How do you hold on to a helical surface where oily side chains lie right beside charged ones? That was the problem posed by this site on a hemerythrin-like domain-containing protein. A binder had to cover exposed valines, leucines and aromatic rings while accommodating the acids and lysines around them.

The target sequence: MANTNETQRHKHDRDEADTPSATGAIALLESDHRAVEKLFTIFEKTADEDLDAKHALVRRACEKLTVHAMIEEQILYPAAHDALSGGPQKDVDKAYVEHFLVKTLIEKFETLKPGMEAFDATFAVLMENVRHHIKEEETELFPELRSSGLDLVGLGLKLAERKAQLEARLPKDAGDRTWPMTRIFQ

The starting binder, a 94-residue miniprotein: MRRRAIVAILRFIFERLEERARRVRRRYRNDPGNPILQQLEDYLRRVRRFLRYMENTDPDDGDDPDDDDDDIIKEILSLLREAFKIIFELLREQ

Computed backbone of the complex, before any changes:
Amino acid sequence: MANTNETQRHKHDRDEADTPSATGAIALLESDHRAVEKLFTIFEKTADEDLDAKHALVRRACEKLTVHAMIEEQILYPAAHDALSGGPQKDVDKAYVEHFLVKTLIEKFETLKPGMEAFDATFAVLMENVRHHIKEEETELFPELRSSGLDLVGLGLKLAERKAQLEARLPKDAGDRTWPMTRIFQ
Amino acid sequence: MRRRAIVAILRFIFERLEERARRVRRRYRNDPGNPILQQLEDYLRRVRRFLRYMENTDPDDGDDPDDDDDDIIKEILSLLREAFKIIFELLREQ
């Protein structure tokens, strides 16, 4: 009896740390950041002539970034804005600005084809802007949220639910000529 | 050329920012001396100057020491971010 309770407590704590969606809002969002960064690394290692792989990587990154930005704007940022004040509240505003740049670059891909010089250049600018955004969130906004008194576990559940809803709306096959950005935002 | 393509993308972002700035100018047309609006216009002028410089400089010389213009590109992005911060604040509903 006592071993069972202590074992479940230790497993629960360890499993919670290893399960991003179960460990709260920040862990979920950091997991998204790592997934996008992995796509960037794979793209940088992809041979220049492998246009199909480049196209698939960029499409996947844009889908993840679109869903990620939407759940932050719909759920995280409003809650953060209400809970923070003064200088820390301005860090939410910076995050919205960073999202506008990301969304503008994602929109550009609607008119680009792999193999165009503009395709790789646009993704290079996107990667730079996303890396800047991730750094700003993880070094400034997220620490402020941890100390804010927000219910980060509860927000994490809301973020995970909304993320699943948005992912269900993403195009399922290569025949869909609409990028996720135009579908999700409309 | 990688530089020319990147500069074209930065120009594309700038044009989207200019669209937002026109909305700000219309919303604040009765407050033309607003210092925040003037700061926005200063950022926009600086971005335009940097973009024109990059567009008019010939990068195809193999001996050009500035073939890697990462610092200028980051400066343009920084100015764009500052301008968008002002636009975001001035257009936010209270």
């Amino acid at each position: 009896m006592a071993n069972t309770n202590e074992t479940q407590r230790h497993k629960h704590d360890r499993d919670e740390a290893d399960t991003p969606s179960a460990t709260g809002a920040i862990a979920l969002l950091e997991s998204d950041h790592r997934a996008v960064e992995k796509l960037f690394t794979i793209f940088e290692k992809t041979a220049d002539e492998d246009l199909d792989a480049k196209h698939a990587l960029v499409r996947r990154a844009c889908e993840k970034l679109t869903v990620h930005a939407m759940i932050e704007e719909q759920i995280l940022y409003p809650a953060a804005h209400d809970a923070l004040s003064g200088g820390p509240q301005k860090d939410v505003d910076k995050a919205y600005v960073e999202h506008f740049l990301v969304k503008t670059l994602i929109e550009k891909f609607e008119t680009l084809k792999p193999g165009m010089e503009a395709f790789d250049a646009t993704f290079a600018v996107l990667m730079e802007n996303v890396r800047h955004h991730i750094k700003e969130e993880e070094t400034e906004l997220f620490p402020e949220l941890r100390s804010s008194g927000l219910d980060l576990v509860g927000l994490g559940l809301k973020l995970a639910e909304r993320k699943a809803q948005l992912e269900a709306r993403l195009p399922k096959d290569a025949g869909d000529r609409t990028w996720p950005m135009t579908r999700i935002f409309q | 050329m990688r530089r020319r393509a990147i500069v074209a993308i930065l120009r594309f972002i700038f044009e989207r920012l200019e669209e937002r700035a026109r909305r700000v100018r219309r919303r604040y047309r009765n407050d033309p001396g607003n210092p925040i609006l003037q700061q926005l216009e200063d950022y926009l002028r600086r971005v335009r100057r940097f973009l024109r410089y990059m567009e008019n400089t010939d990068p195809d010389d193999g001996d050009d020491p500035d073939d890697d213009d990462d610092d200028i590109i980051k400066e343009i992005l920084s100015l764009l971010r500052e301008a968008f911060k002002i636009i975001f604040e001035l257009l936010r509903e209270q």

Nothing was measured in a lab; structures and outcomes alike were computed. The binder faced the target with its first and third helices, and each candidate was built on, and compared with, the best design so far, the incumbent.

## Candidate 1: A8→E

For A8→E, predicted affinity was similar to the incumbent's. Neither the alanine nor the glutamate at this helix 1 position made steady contact with the target, so the new charge presumably had little to act on. The starting design stayed.

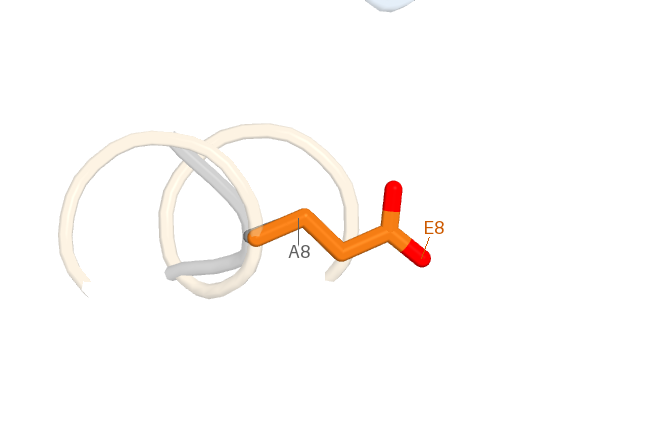
A8→E, with no target residue near enough to draw; close-ups show old side chains in gray, new ones in orange and target residues in blue. Throughout, dashed lines are the polar contacts of just the one model drawn; the text follows the consensus of the predictions, so the two can differ.

## Candidate 2: M1→H and R81→M

With M1→H and R81→M, the modelled grip loosened sharply. M1, at the binder's tip, had no steady partner. R81, on helix 3, had rested against the target's L101 and H132 and hydrogen-bonded to its N129. Methionine lacks arginine's hydrogen-bonding head, a plausible loss, but the complex could not be modelled reliably and two things had changed at once. Both were discarded.

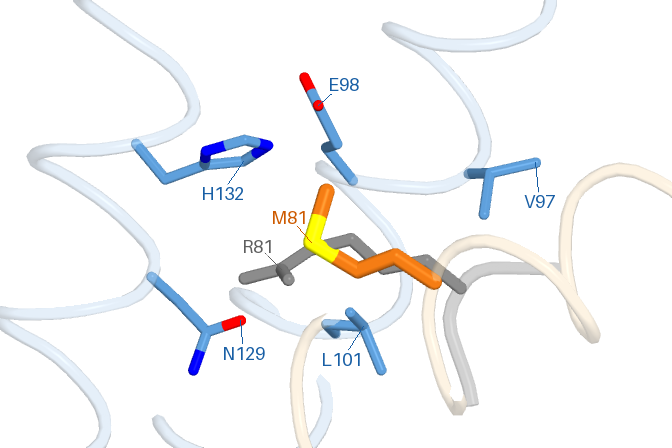
R81→M beside target V97, E98, L101, N129 and H132.

## Candidate 3: F12→H and R92→E

Basically, F12→H with R92→E pushed predicted binding downward. On helix 1, F12 had lain against target T104 and K108, which the more polar histidine only grazed. On helix 3, R92 had formed a salt bridge with target D93 and a hydrogen bond with target H81; glutamate, charged like D93, kept neither.

Binder R16 gained a salt bridge to target E107, while binder F84 lost touch with target L101. Either replacement could have done the harm, and neither was kept.

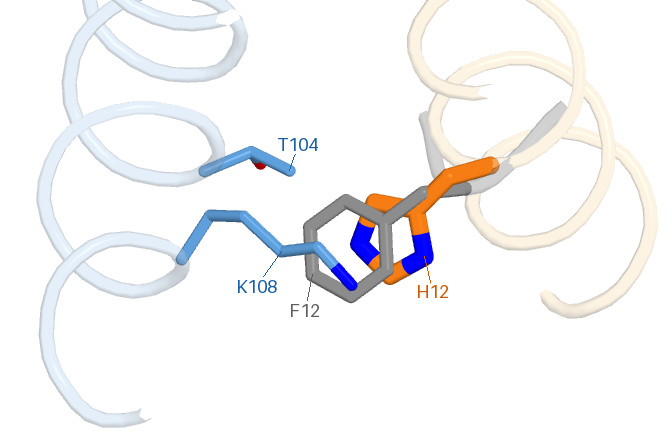
F12→H beside target T104 and K108.

## Candidate 4: R20→I and R81→K

On this prediction, R20→I with R81→K made binding much weaker. R20, on helix 1, had leaned on target F100, and no dependable pose emerged to show what isoleucine did there. Lysine preserved the charge at 81, though with shorter reach and fewer hydrogen-bond donors. The blame could not be divided, and the incumbent stood.

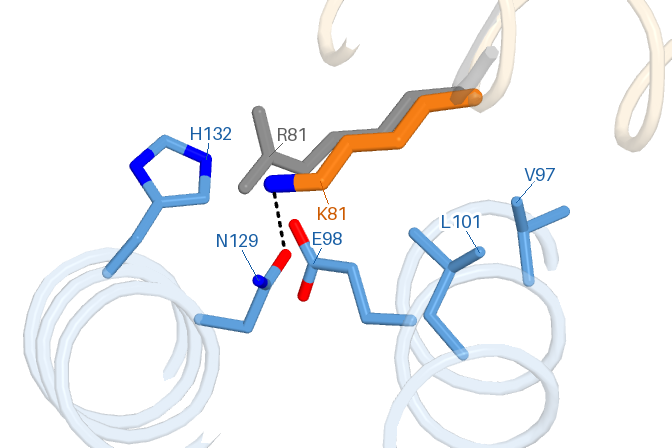
R81→K amid target V97, E98, L101, N129 and H132.

## Candidate 5: I13→H and F88→K

I13→H with F88→K likely made a far looser binder. I13, on helix 1, had touched target L105, while F88, on helix 3, had covered target D93 and Y96. Putting polar groups in place of two hydrophobic ones may have spoiled the packing of both helices, but no trustworthy structure was available to check. The pair was dropped.

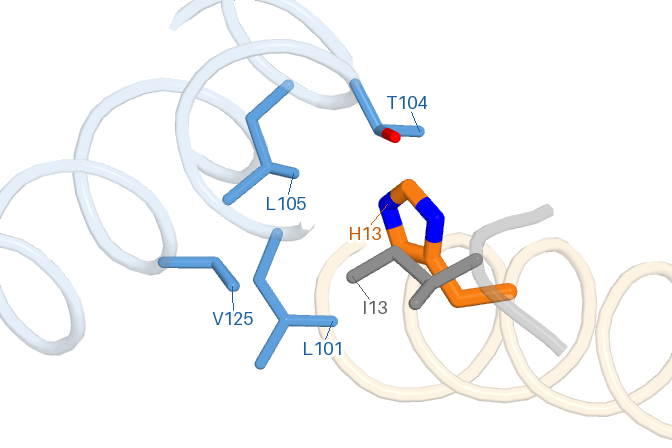
I13→H near target L101, T104, L105 and V125.

## Candidate 6: R92→S

With R92→S alone, the computed association seemed to deteriorate. Serine, short and uncharged, lost the links to target D93 and H81, and binder F84 again slipped off target L101. I inferred that arginine helped secure this end of helix 3. It stayed.

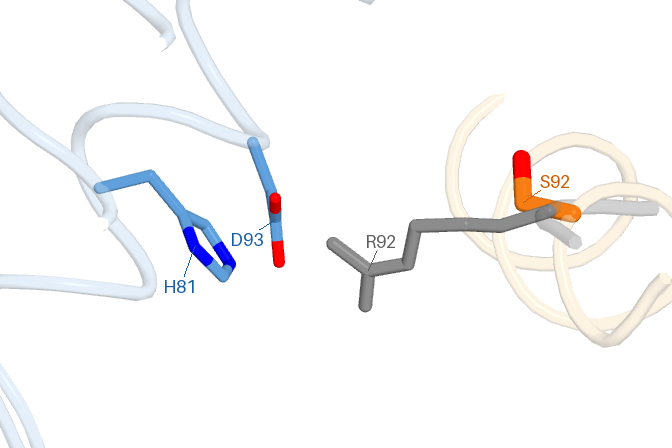
R92→S with target H81 and D93.

## Candidate 7: R81→Q

For R81→Q, predicted affinity was far lower, and the binder had no convincing placement. This time position 81 had changed alone. Glutamine can donate hydrogen bonds, but it is shorter and neutral, so perhaps it could not both meet target N129 and lie against L101 and H132. R81 remained.

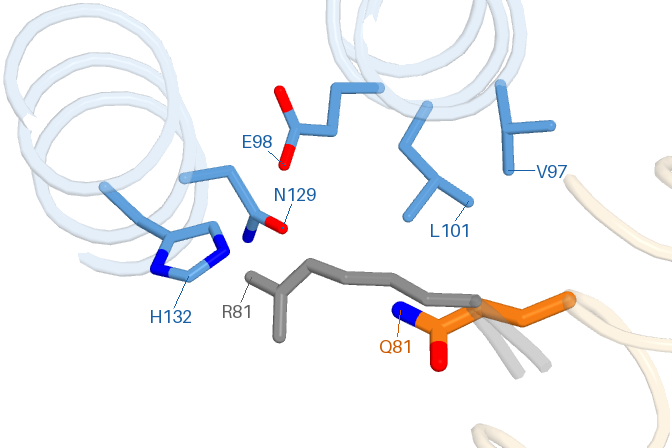
R81→Q facing target V97, E98, L101, N129 and H132.

## Candidate 8: R81→E and E89→D

With R81→E and E89→D, the modelled grip slackened drastically. E89, on helix 3, had made no lasting target contact. Glutamate at 81 reversed the charge near target E98 and removed the donor to N129. The pose was too uncertain to read, but the previous candidate made position 81 the likelier cause. Neither went forward.

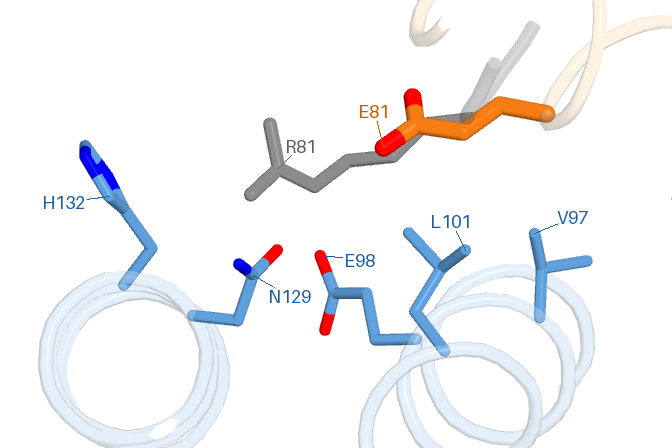
R81→E among target V97, E98, L101, N129 and H132.

## Candidate 9: M1→N

M1→N pushed predicted binding upward. Where methionine had found no steady partner, the asparagine residue made a backbone hydrogen bond with target E117. A smaller, polar residue may have let the chain's end settle against that acidic spot. This became the incumbent.

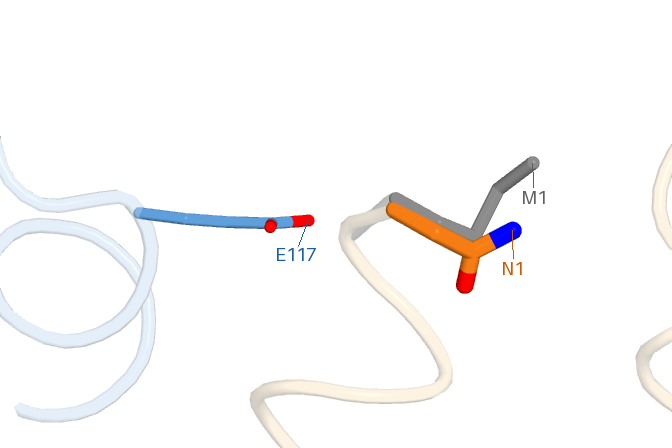
M1→N next to target E117.

## Candidate 10: R92→K

On this prediction, R92→K weakened binding. Yet lysine formed a salt bridge with target D93, just as arginine had, so the contacts did not explain the drop. Arginine's broader, forked head may simply have paired better with the carboxylate. R92 was retained.

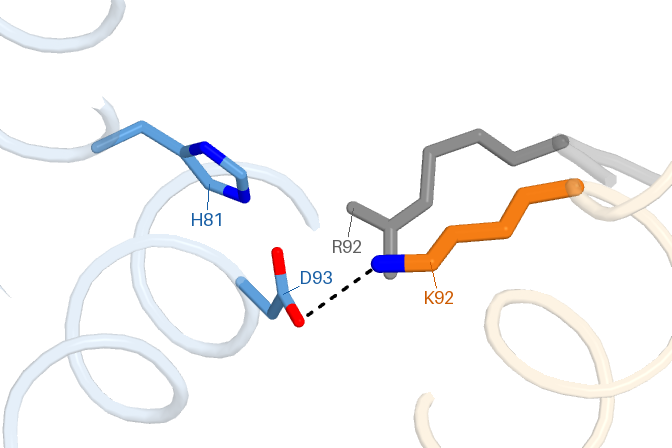
R92→K alongside target H81 and D93.

## Candidate 11: I9→V

I9→V likely made a tighter binder. In the incumbent, this helix 1 isoleucine touched target T122 and V125. Valine, one carbon smaller, kept both and added A121, while binder L77 came to rest on V125. Trimming the side chain apparently let the helices sit more snugly. V9 was carried forward.

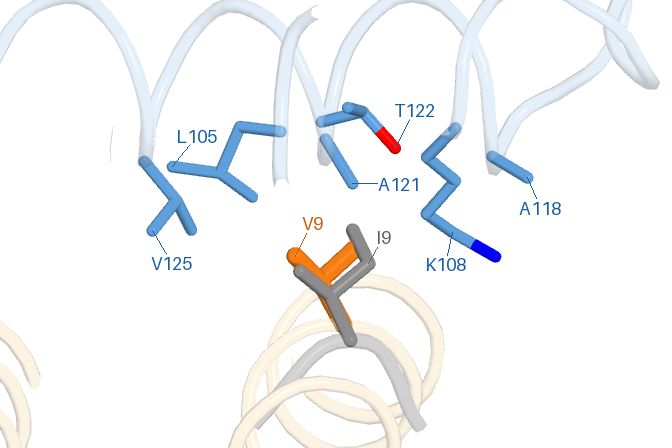
I9→V surrounded by target L105, K108, A118, A121, T122 and V125.

## Candidate 12: R20→Q and F84→L

With R20→Q and F84→L, the computed association seemed to improve. Glutamine stayed against target F100, as arginine had. On helix 3, leucine kept phenylalanine's contacts with target F100 and L101 and added V97, perhaps fitting that hydrophobic patch better than a flat ring.

Elsewhere, binder R16 formed a salt bridge with target E107, binder I73 reached target A124, and binder R81 met target V97. This candidate alone could not apportion the credit, and both replacements entered the incumbent.

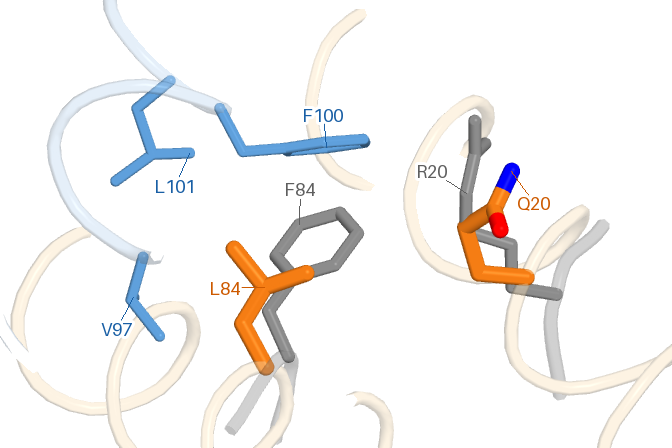
F84→L and R20→Q with target V97, F100 and L101.

## Candidate 13: I13→V

For I13→V, predicted affinity was about the same. Valine touched target L105 just as isoleucine had, suggesting that either branched hydrophobe was enough. The incumbent kept I13.

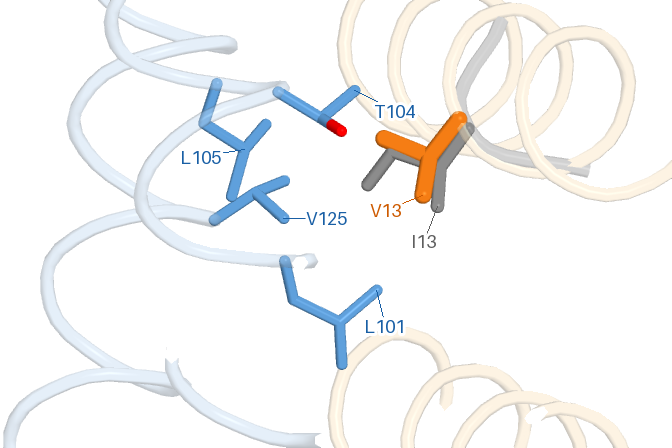
I13→V close to target L101, T104, L105 and V125.

## Candidate 14: R81→F

With R81→F, the modelled grip loosened greatly. Arginine had touched target V97 and H132 and hydrogen-bonded to N129; the ring, unable to make that bond, lay against E98 instead. Binder Q20 also lost target F100, and binder I73 lost A124 and V125, suggesting that the disturbance spread across the interface. The replacement was rejected.

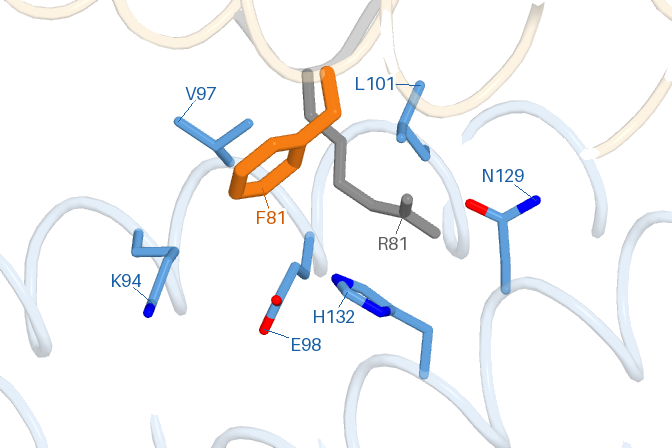
R81→F beside target K94, V97, E98, L101, N129 and H132.

## Candidate 15: Q20→R

Restoring arginine with Q20→R moved predicted binding essentially nowhere. Both side chains rested on target F100. Since undoing this half of candidate 12 cost nothing evident, F84→L probably accounted for that gain. Q20 stayed.

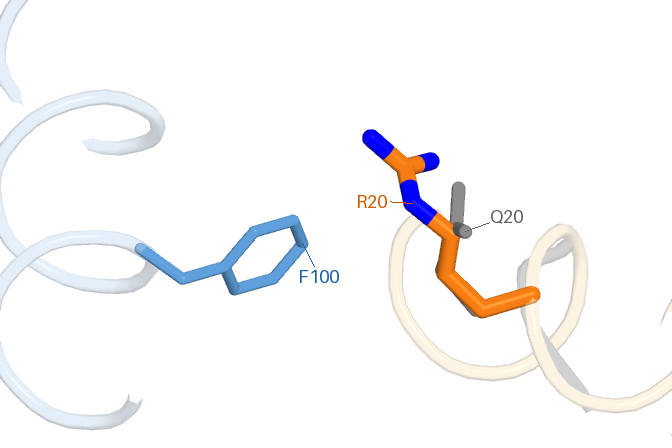
Q20→R against target F100.

## Candidate 16: N1→S

On this prediction, N1→S left binding no different. Serine preserved the backbone hydrogen bond to target E117, so that link evidently did not require asparagine's side chain. The incumbent was unchanged.

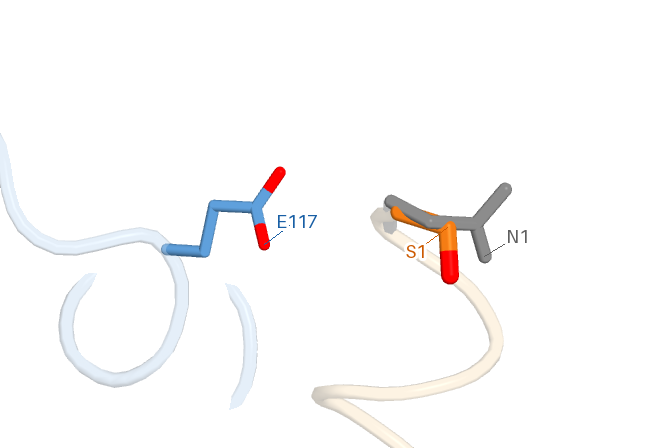
N1→S near target E117.

## What the predictions favored

The overall best was candidate 12, carrying M1→N, I9→V, R20→Q and F84→L. It was predicted to bind far better than the start, with a confidently modelled interface.

Its sequence: NRRRAIVAVLRFIFERLEEQARRVRRRYRNDPGNPILQQLEDYLRRVRRFLRYMENTDPDDGDDPDDDDDDIIKEILSLLREALKIIFELLREQ

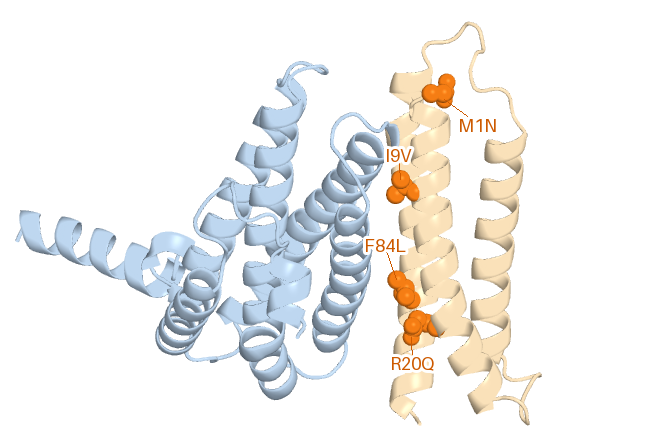
The whole final complex, with the target pale blue, the binder pale orange and side chains that differ from the start as orange spheres.

Above all, the predictions favored two arginines on helix 3: R81, reaching target N129 and H132, and R92, pairing with target D93. Every candidate that replaced either fared worse, with the largest losses at 81. At 92, even keeping the positive charge was not enough.

For hydrophobic packing, they favored modest size: valine at 9 against target A121, T122 and V125, and probably leucine at 84 against V97, F100 and L101. Position 13 accepted isoleucine or valine beside target L105. Polar replacements at 12, 13 and 88 looked best avoided, although each was tried only in a pair.

At the edges, the predictions favored a small polar first residue, asparagine or serine, near target E117. They allowed glutamine or arginine at 20 against target F100, and alanine or glutamate at 8, which stayed clear of the target.